# Nanobody changes at the surface of a bacterial molybdopterin oxidoreductase

The target is a bacterial molybdopterin oxidoreductase, or possibly one domain of it.

Target sequence: MSDLPALDRLTCVLCPVGCELEVRRDATGELEIHGNQCDKGVPFAIEEVLHPKRNLATSVPVRGTPAKMASVRLSGPVPREFVFPILAEIAKLRPEAPVRRGQVLIADVLGTGVDVIATRTVG

Starting nanobody, numbered sequentially like the target: QVQLQESGGGLVQAGGSLRLSCAASGNIDGISKMGWYRQAPGKERELVASINALGYTEYADSVKGRFTISRDNAKNTVYLQMNSLKPEDTAVYYCAATQRRIAIGPGEPAGVTNYWGQGTQVTVSS

The predicted pose of the binder on its target:
């Protein structure tokens, strides 16, 4: 086993087993994946280390209907480093009622190719 | 609402280099992506390179390794460094910007508006 320190530790989410994966670089710089119980754990871990992505769901206040919030989500996953900048854009939203489930509230947020979509009808 | 001013085009020999600039002005709030497209005579306009608000870049396969897009946020300017130019790169190069459109009325979905520059000619002689 490599003497090099682990680059990352992560849980495989491809099936209910939830393998605890460890990613290391060998002496030549290649990634080594350990802890997977099936073939899919290796490419999952490599993709997660090289291109970590996240889904996002949150809520925004809705104007024109007191004390109401609309739930929102991204239309797809984004690189991990985009999460907080996207949350900052979502935090600026103050949609007017009615908000319809499926309504796009921000199209192509920050040029990422994903939309911010309402997941609940409000008002 | 957004004005795009291109510069840097011209005539260059094959193997040479050019650097295109595009300065954005006006109501630049909400610009999510900027980039370069090109159109050769008799062909459709095609994406060359783009850079989003977070610095992620995309390139056409035909220019990967030869062209580099970059951004100077202080000047609201994007650049296209074009190296190892080929006669096939001859085209009018257009700066483009994508700006998010805020939903206007209740229940209306958001969208985007695209803006284009006037274009700058790049001619690569053999």
């Amino acid at each position: 086993m490599s003497d090099l320190p682990a680059l990352d530790r992560l849980t495989c989410v491809l099936c209910p087993v939830g393998c605890e994966l460890e990613v290391r670089r060998d002496a030549t710089g290649e990634l080594e994946i350990h802890g997977n119980q099936c073939d899919k754990g290796v490419p999952f871990a490599i993709e997660e280390v090289l291109h970590p992505k996240r889904n996002l769901a949150t809520s925004v206040p809705v104007r024109g209907t007191p004390a109401k919030m609309a739930s929102v989500r991204l239309s797809g996953p984004v690189p991990r480093e985009f999460v907080f900048p996207i949350l900052a854009e979502i935090a600026k939203l103050r949609p007017e009622a009615p908000v319809r489930r499926g309504q796009v509230l921000i199209a192509d947020v920050l040029g990422t190719g994903v939309d911010v979509i309402a997941t609940r009808t409000v008002g | 609402q957004v004005q795009l001013q291109e510069s840097g085009g011209g005539l260059v020999q094959a193997g040479g280099s050019l650097r295109l600039s595009c300065a954005a002005s006006g109501n630049i709030d909400g610009i999510s992506k900027m980039g370069w497209y090109r159109q050769a005579p008799g062909k459709e306009r095609e994406l060359v390179a783009s850079i989003n608000a977070l610095g992620y870049t995309e390139y056409a396969d035909s220019v990967k390794g030869r062209f580099t897009i970059s951004r100077d946020n202080a000047k609201n300017t994007v650049y296209l460094q074009m190296n190892s130019l080929k006669p096939e790169d001859t085209a009018v190069y257009y700066c483009a910007a994508t700006q998010r459109r805020i939903a206007i009325g209740p229940g209306e979905p958001a969208g985007v508006t695209n803006y284009w520059g006037q274009g700058t000619q790049v001619t690569v002689s053999s």

All structures and binding outcomes here are computed, and none has been measured.

## CDR2 and CDR3 contacts

The binder bearing tyrosine in place of Leu54, glutamine in place of Pro109 and proline in place of Val112 is predicted to engage the target far less tightly than the parent sequence, the best design so far. In the parent, Leu54 of CDR2 rests against the target's Phe82, Pro85 and Leu110. In CDR3, Pro109 grazes target Gln103 and Val104, and Val112 meets target Ala107. The mutant has no reliable pose, and no single change can be blamed.

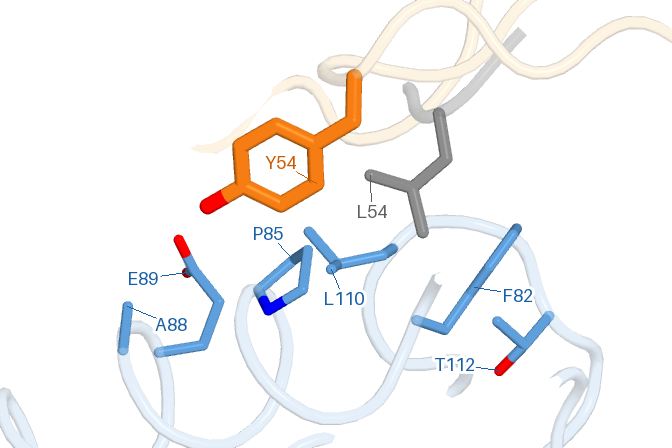
Tyrosine in place of Leu54 near target Phe82, Pro85 and Leu110, with the old side chain gray, the new one orange and target residues blue. Each close-up shows one of several predicted models, with close polar atoms joined by dashes; a bond that most other predictions lack is treated as absent in the text.

With methionine in place of Ile102 in CDR3, the modelled association seems to hold. The isoleucine has no stable contact, whereas methionine reaches the target's Glu89, Lys92, Leu93 and Ile106, and binder Ala103 and Ile104 gain backbone hydrogen bonds. These additions bring no evident benefit, and the parent sequence is kept.

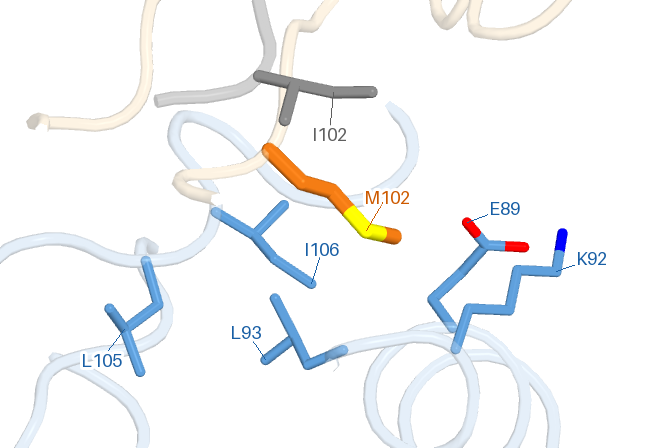
Methionine in place of Ile102, with target Glu89, Lys92, Leu93 and Ile106.

The next mutant, with phenylalanine in place of Leu54, is predicted to bind about as strongly as the parent sequence. The ring retains leucine's contacts with target Phe82, Pro85 and Leu110 and adds Thr112, suggesting that this greasy patch accepts either nonpolar side chain. Two salt bridges form elsewhere, but binder Arg100 nears the like charge of target Lys92. Leucine stays.

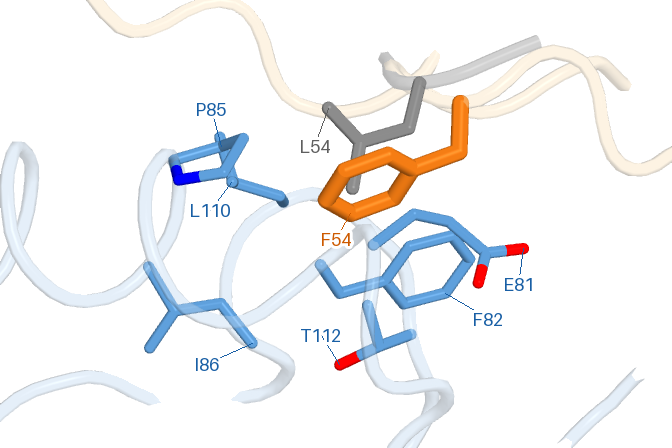
Phenylalanine in place of Leu54, with target Phe82, Pro85, Leu110 and Thr112.

Glycine in place of Asn52, glutamine in place of Arg100 and arginine in place of Glu108 together make the binder a worse predicted partner. The hydrogen bonds from binder Asn52 to the backbone of target Gly111, and from the backbone of binder Glu108 to target Gln103, disappear. Position 100 trades a salt bridge with target Glu89 for hydrogen bonds to the backbone of target Ala107, Asp108 and Leu110. The pose also shifts, so the individual costs are unclear.

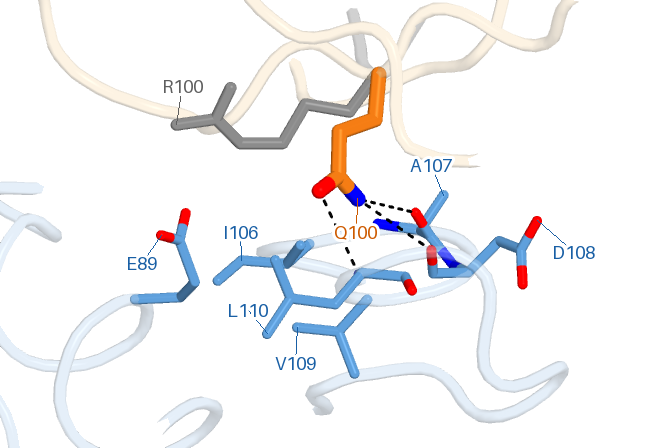
Glutamine in place of Arg100, with target Glu89, Ala107, Asp108 and Leu110.

In silico, the affinity of the mutant with leucine in place of Asn52 alone declines steeply, and no dependable pose emerges. Leucine is similar in size to asparagine, but its side chain cannot hydrogen-bond to the backbone of target Gly111. That polar link from CDR2 therefore appears important.

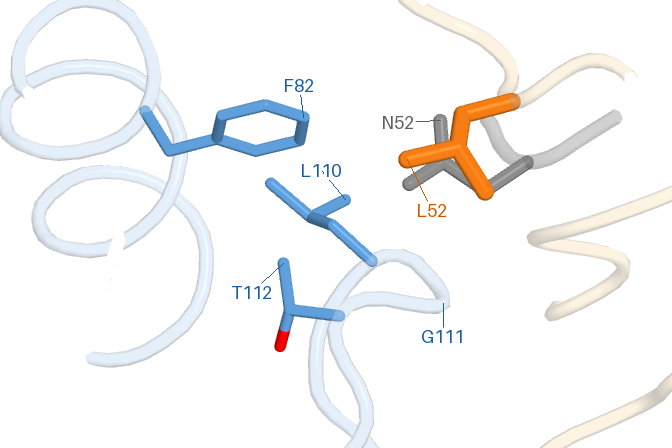
Leucine in place of Asn52, with target Leu110, Gly111 and Thr112.

The binder bearing isoleucine in place of Arg100 and glutamate in place of both Gly107 and Pro109 is expected to engage the target much less tightly than the parent sequence. It has no credible pose. In the parent, Arg100 pairs with target Glu89, Gly107 forms a backbone hydrogen bond with target Pro98, and Pro109 has only glancing contacts. Replacing a glycine and a proline may reshape CDR3, although the changes cannot be separated.

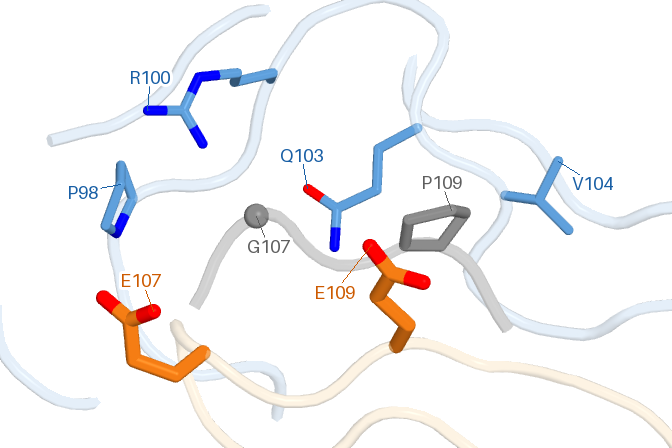
Glutamate in place of Gly107 and Pro109, laid onto the parent's pose beside target Pro98, Gln103 and Val104.

## The target's Leu93 to Ala107 stretch

With phenylalanine in place of Ala103 in CDR3, the predicted association improves greatly. The alanine has no lasting contact, but the ring lies against target Pro95, Gln103 and Leu105, and its backbone hydrogen-bonds to Leu105. Binder Ile102 now meets target Leu93 and Ile106, and binder Ile104 bonds to the backbone of target Glu96. Backbone hydrogen bonds from binder Gly107, Glu108 and Ala110 are lost, so covering this largely nonpolar surface apparently outweighs them. This mutant becomes the parent sequence.

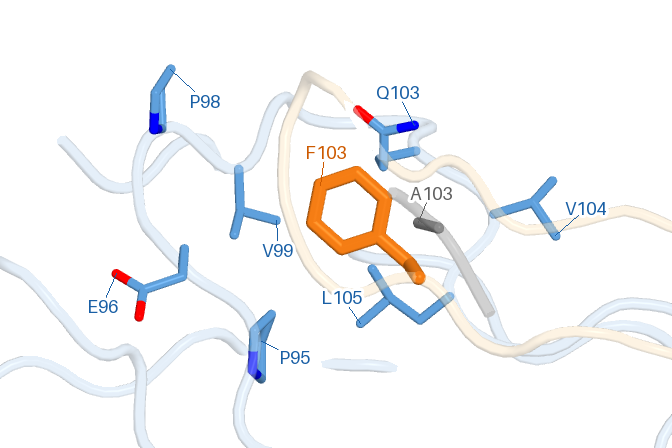
Phenylalanine in place of Ala103, with target Pro95, Gln103 and Leu105.

A mutant with valine in place of Ile102 is computed to bind about as strongly as the new parent. Valine is one carbon shorter yet still touches target Leu93 and Ile106, so the extra carbon seems to matter little. Isoleucine is retained.

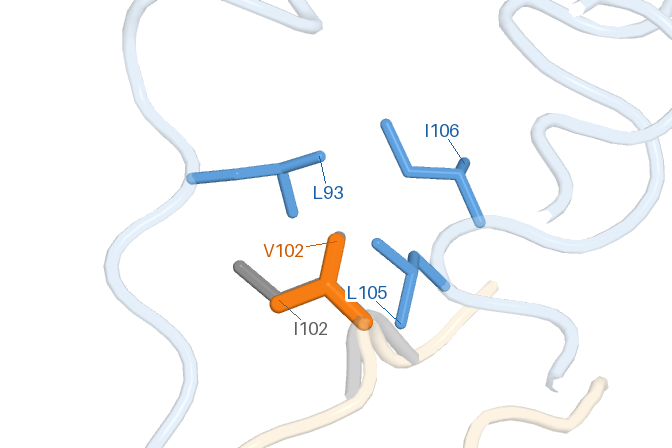
Valine in place of Ile102, with target Leu93, Leu105 and Ile106.

Phenylalanine in place of Tyr56, serine in place of Ala110 and alanine in place of Gly111 make predicted binding far worse, leaving no trustworthy pose. In the parent, Tyr56 of CDR2 hydrogen-bonds to target Glu81 and leans on Phe82. Binder Ala110 sits on target Val104 and Leu105, and binder Gly111 brushes target Ala107. The lost hydroxyl, the added polarity or the stiffer loop could each contribute.

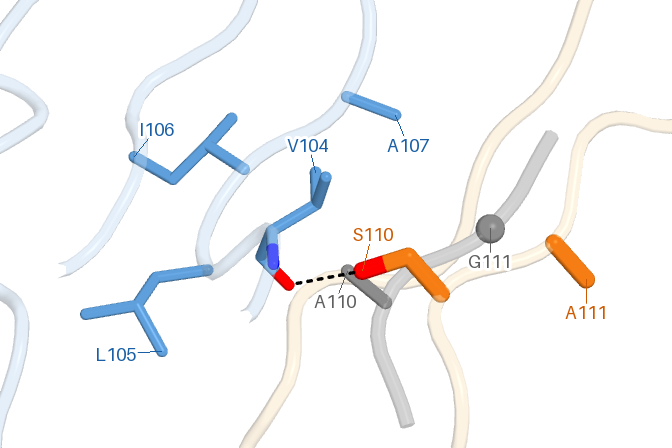
Serine in place of Ala110 and alanine in place of Gly111, with target Val104 to Ala107.

## CDR1 and the CDR3 loop

With isoleucine in place of Ser32 in CDR1, the computed affinity declines relative to the parent sequence. Serine touches only target Leu110, while isoleucine also reaches Asp108 and Gly111. However, the pose shifts, and although other bonds form, binder Ile102 leaves target Leu93 and Ile106 and binder Arg100 loses its salt bridge. In this background, the added bulk may unseat part of CDR3.

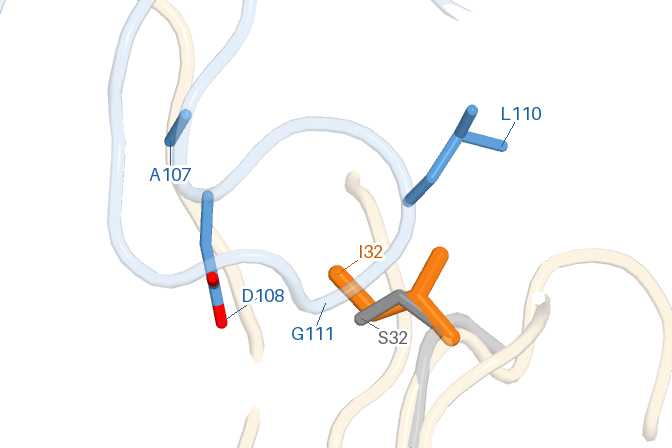
Isoleucine in place of Ser32, with target Asp108, Leu110 and Gly111.

The binder bearing tyrosine in place of Pro106 is predicted to engage the target less tightly than the parent sequence. This CDR3 proline nestles against target Ala97 and Pro98, whereas tyrosine finds no consistent partner. A compact, rigid residue probably suits this spot better than a large aromatic one.

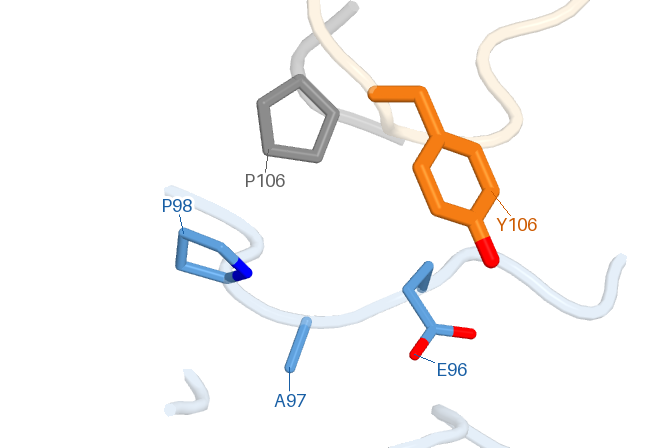
Tyrosine in place of Pro106, with target Glu96, Ala97 and Pro98.

With alanine in place of Phe103, glutamate in place of Ile104 and alanine in place of Val112, the modelled association deteriorates sharply. Binder position 103 keeps its hold on target Leu105 but gives up Pro95 and Gln103. Position 104 loses its backbone hydrogen bond to target Glu96, perhaps through charge repulsion, and position 112 loses only faint contacts. Removing the ring plausibly explains much of the decline, given its earlier effect alone.

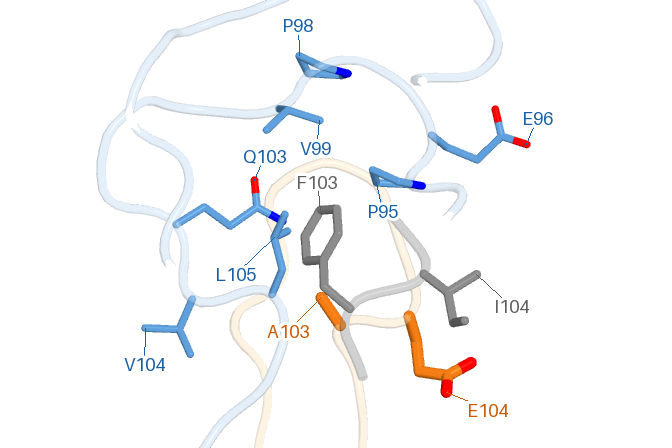
Alanine in place of Phe103 and glutamate in place of Ile104, with target Pro95, Glu96, Gln103 and Leu105.

A mutant with glycine in place of Ala110 is expected to bind more weakly than the parent sequence. Contact with target Val104 and Leu105 vanishes along with the methyl group. Even this small nonpolar contact seems useful, though glycine may also loosen the loop.

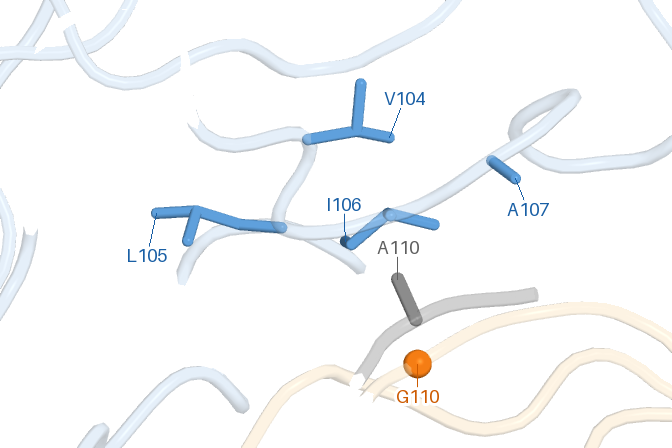
Glycine in place of Ala110, with target Val104 and Leu105.

## Around the target's Phe82, Glu89 and Leu110

Serine in place of Arg100 makes the binder bind better in the model. The salt bridge with target Glu89 gives way to a hydrogen bond with the backbone of target Ala107. A short polar residue may fit better than a long cation, which in some mutants approaches target Lys92. The earlier glutamine and isoleucine here came with other changes and do not test this idea. The serine mutant becomes the parent sequence.

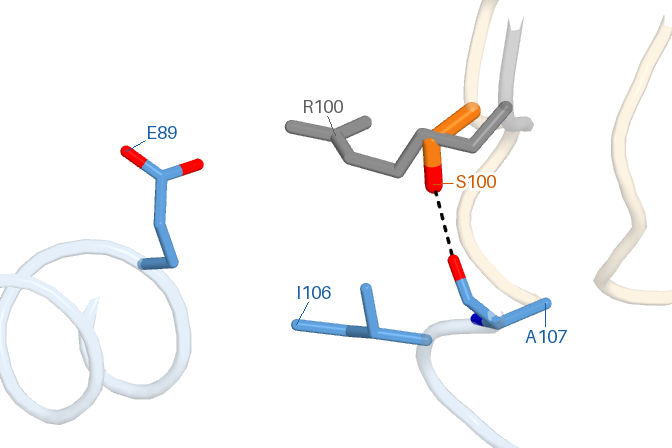
Serine in place of Arg100, with target Glu89, Ile106 and Ala107.

For the mutant with glycine in place of Ser32, histidine in place of Tyr56 and proline in place of Ala110, the predicted affinity falls below the parent's. Glycine only skims target Leu110 and Gly111, histidine keeps target Phe82 but loses Glu81, and proline keeps target Val104 but loses Leu105. Binder Asn52 also loses its hydrogen bond. With contacts thinning at several sites, no one cause stands out.

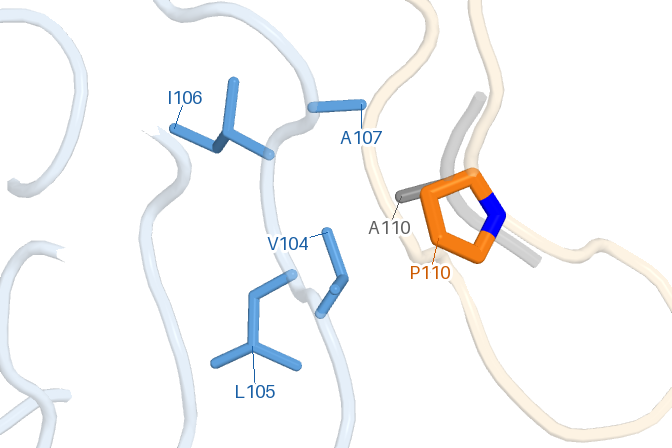
Proline in place of Ala110, with target Val104, Leu105 and Ile106.

The binder bearing isoleucine in place of Ser32, glutamine in place of Tyr56 and lysine in place of Ile104 is predicted to engage the target more tightly than the parent sequence. Isoleucine again extends from target Leu110 to Asp108 and Gly111, this time without a pose shift. Glutamine keeps target Phe82 but releases Glu81. Lysine preserves the backbone hydrogen bond to target Glu96 and may complement its charge, although no salt bridge is seen. Since isoleucine alone was unfavorable in the Arg100 background, the gain can be credited only to the combination. All three changes enter the parent sequence.

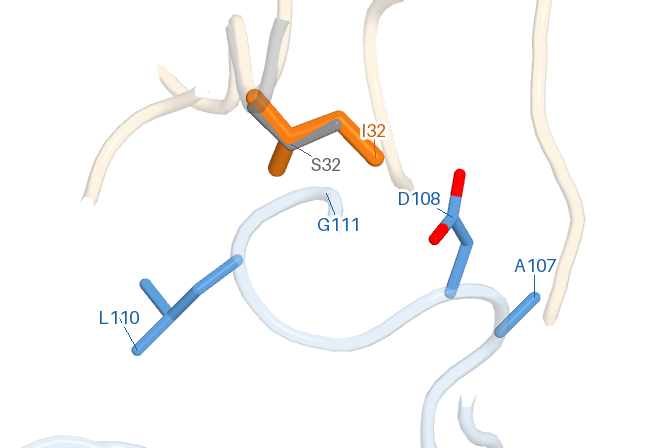
Isoleucine in place of Ser32, with target Ala107, Asp108, Leu110 and Gly111.

With aspartate in place of Asn52, arginine in place of Phe103 and leucine in place of Val112, the computed association deteriorates severely, and no reliable pose remains. In the parent, Asn52 bonds to the backbone of target Gly111, Phe103 covers target Pro95 and Leu105, and Val112 is peripheral. Aspartate lacks the amide's hydrogen-bond donor and arginine brings charge to a nonpolar surface, so either could be responsible.

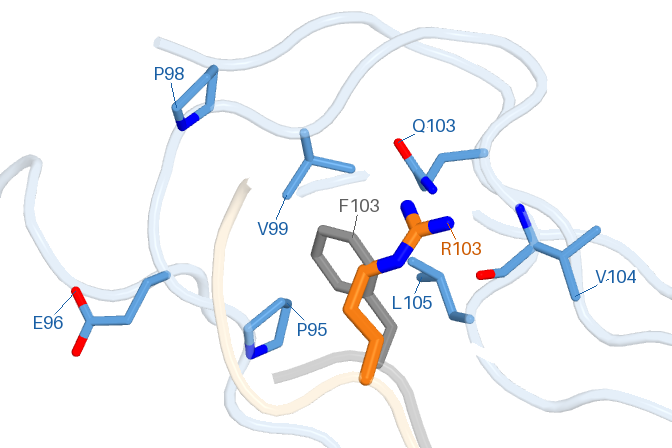
Arginine in place of Phe103, laid onto the parent's pose beside target Pro95, Gln103 and Leu105.

A mutant with glutamine in place of Leu54 is predicted to bind far more weakly than the parent sequence. Glutamine still touches target Phe82 but loses Pro85 and Leu110. Binder Asn52 and Ala53 also lose their hydrogen bonds to the backbone of target Gly111 and Leu110. Together with the tolerated phenylalanine, this suggests that a nonpolar residue here holds CDR2 in position.

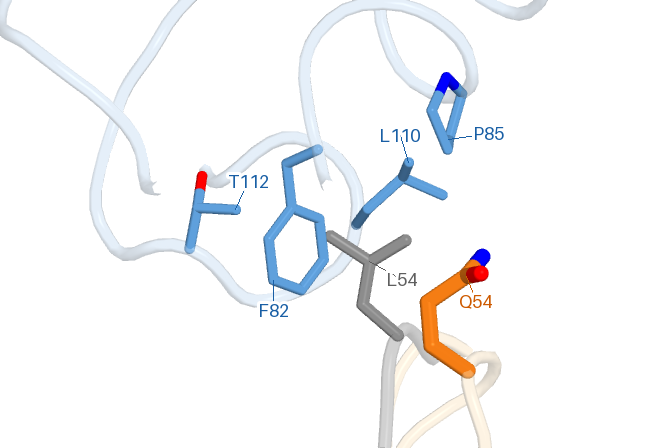
Glutamine in place of Leu54, with target Phe82, Pro85 and Leu110.

## The interface as a whole

The best design carries Ile32, Gln56, Ser100, Phe103 and Lys104. It has a confidently modelled interface and is predicted to bind far better than the starting nanobody.

Final sequence: QVQLQESGGGLVQAGGSLRLSCAASGNIDGIIKMGWYRQAPGKERELVASINALGQTEYADSVKGRFTISRDNAKNTVYLQMNSLKPEDTAVYYCAATQSRIFKGPGEPAGVTNYWGQGTQVTVSS

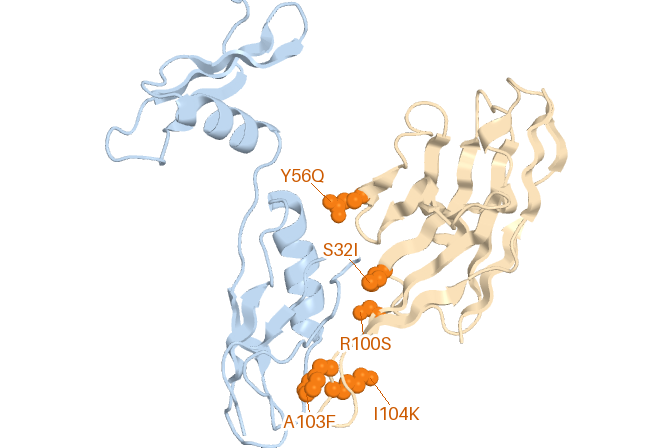
The final complex, with the target pale blue, the binder pale orange and side chains that differ from the start as orange spheres.

The predictions favor a binder that covers two largely nonpolar patches and hydrogen-bonds to the target's backbone. At target Phe82, Pro85 and Leu110, they favor leucine or phenylalanine at binder position 54, with Asn52 bonding to target Gly111. At target Pro95, Gln103 and Leu105, they favor phenylalanine at binder position 103, supported by isoleucine or valine at 102, Pro106, Ala110 and a small polar serine at 100. Binder Ile32, Gln56 and Lys104 are supported only as a set, and side-chain bonds to target Glu81 and Glu89 appear dispensable.

The predictions argue against glutamine at binder position 54, leucine at 52, tyrosine at 106, glycine at 110 and giving up the ring at 103. Added contacts alone do not ensure better predicted binding, particularly when they shift the pose.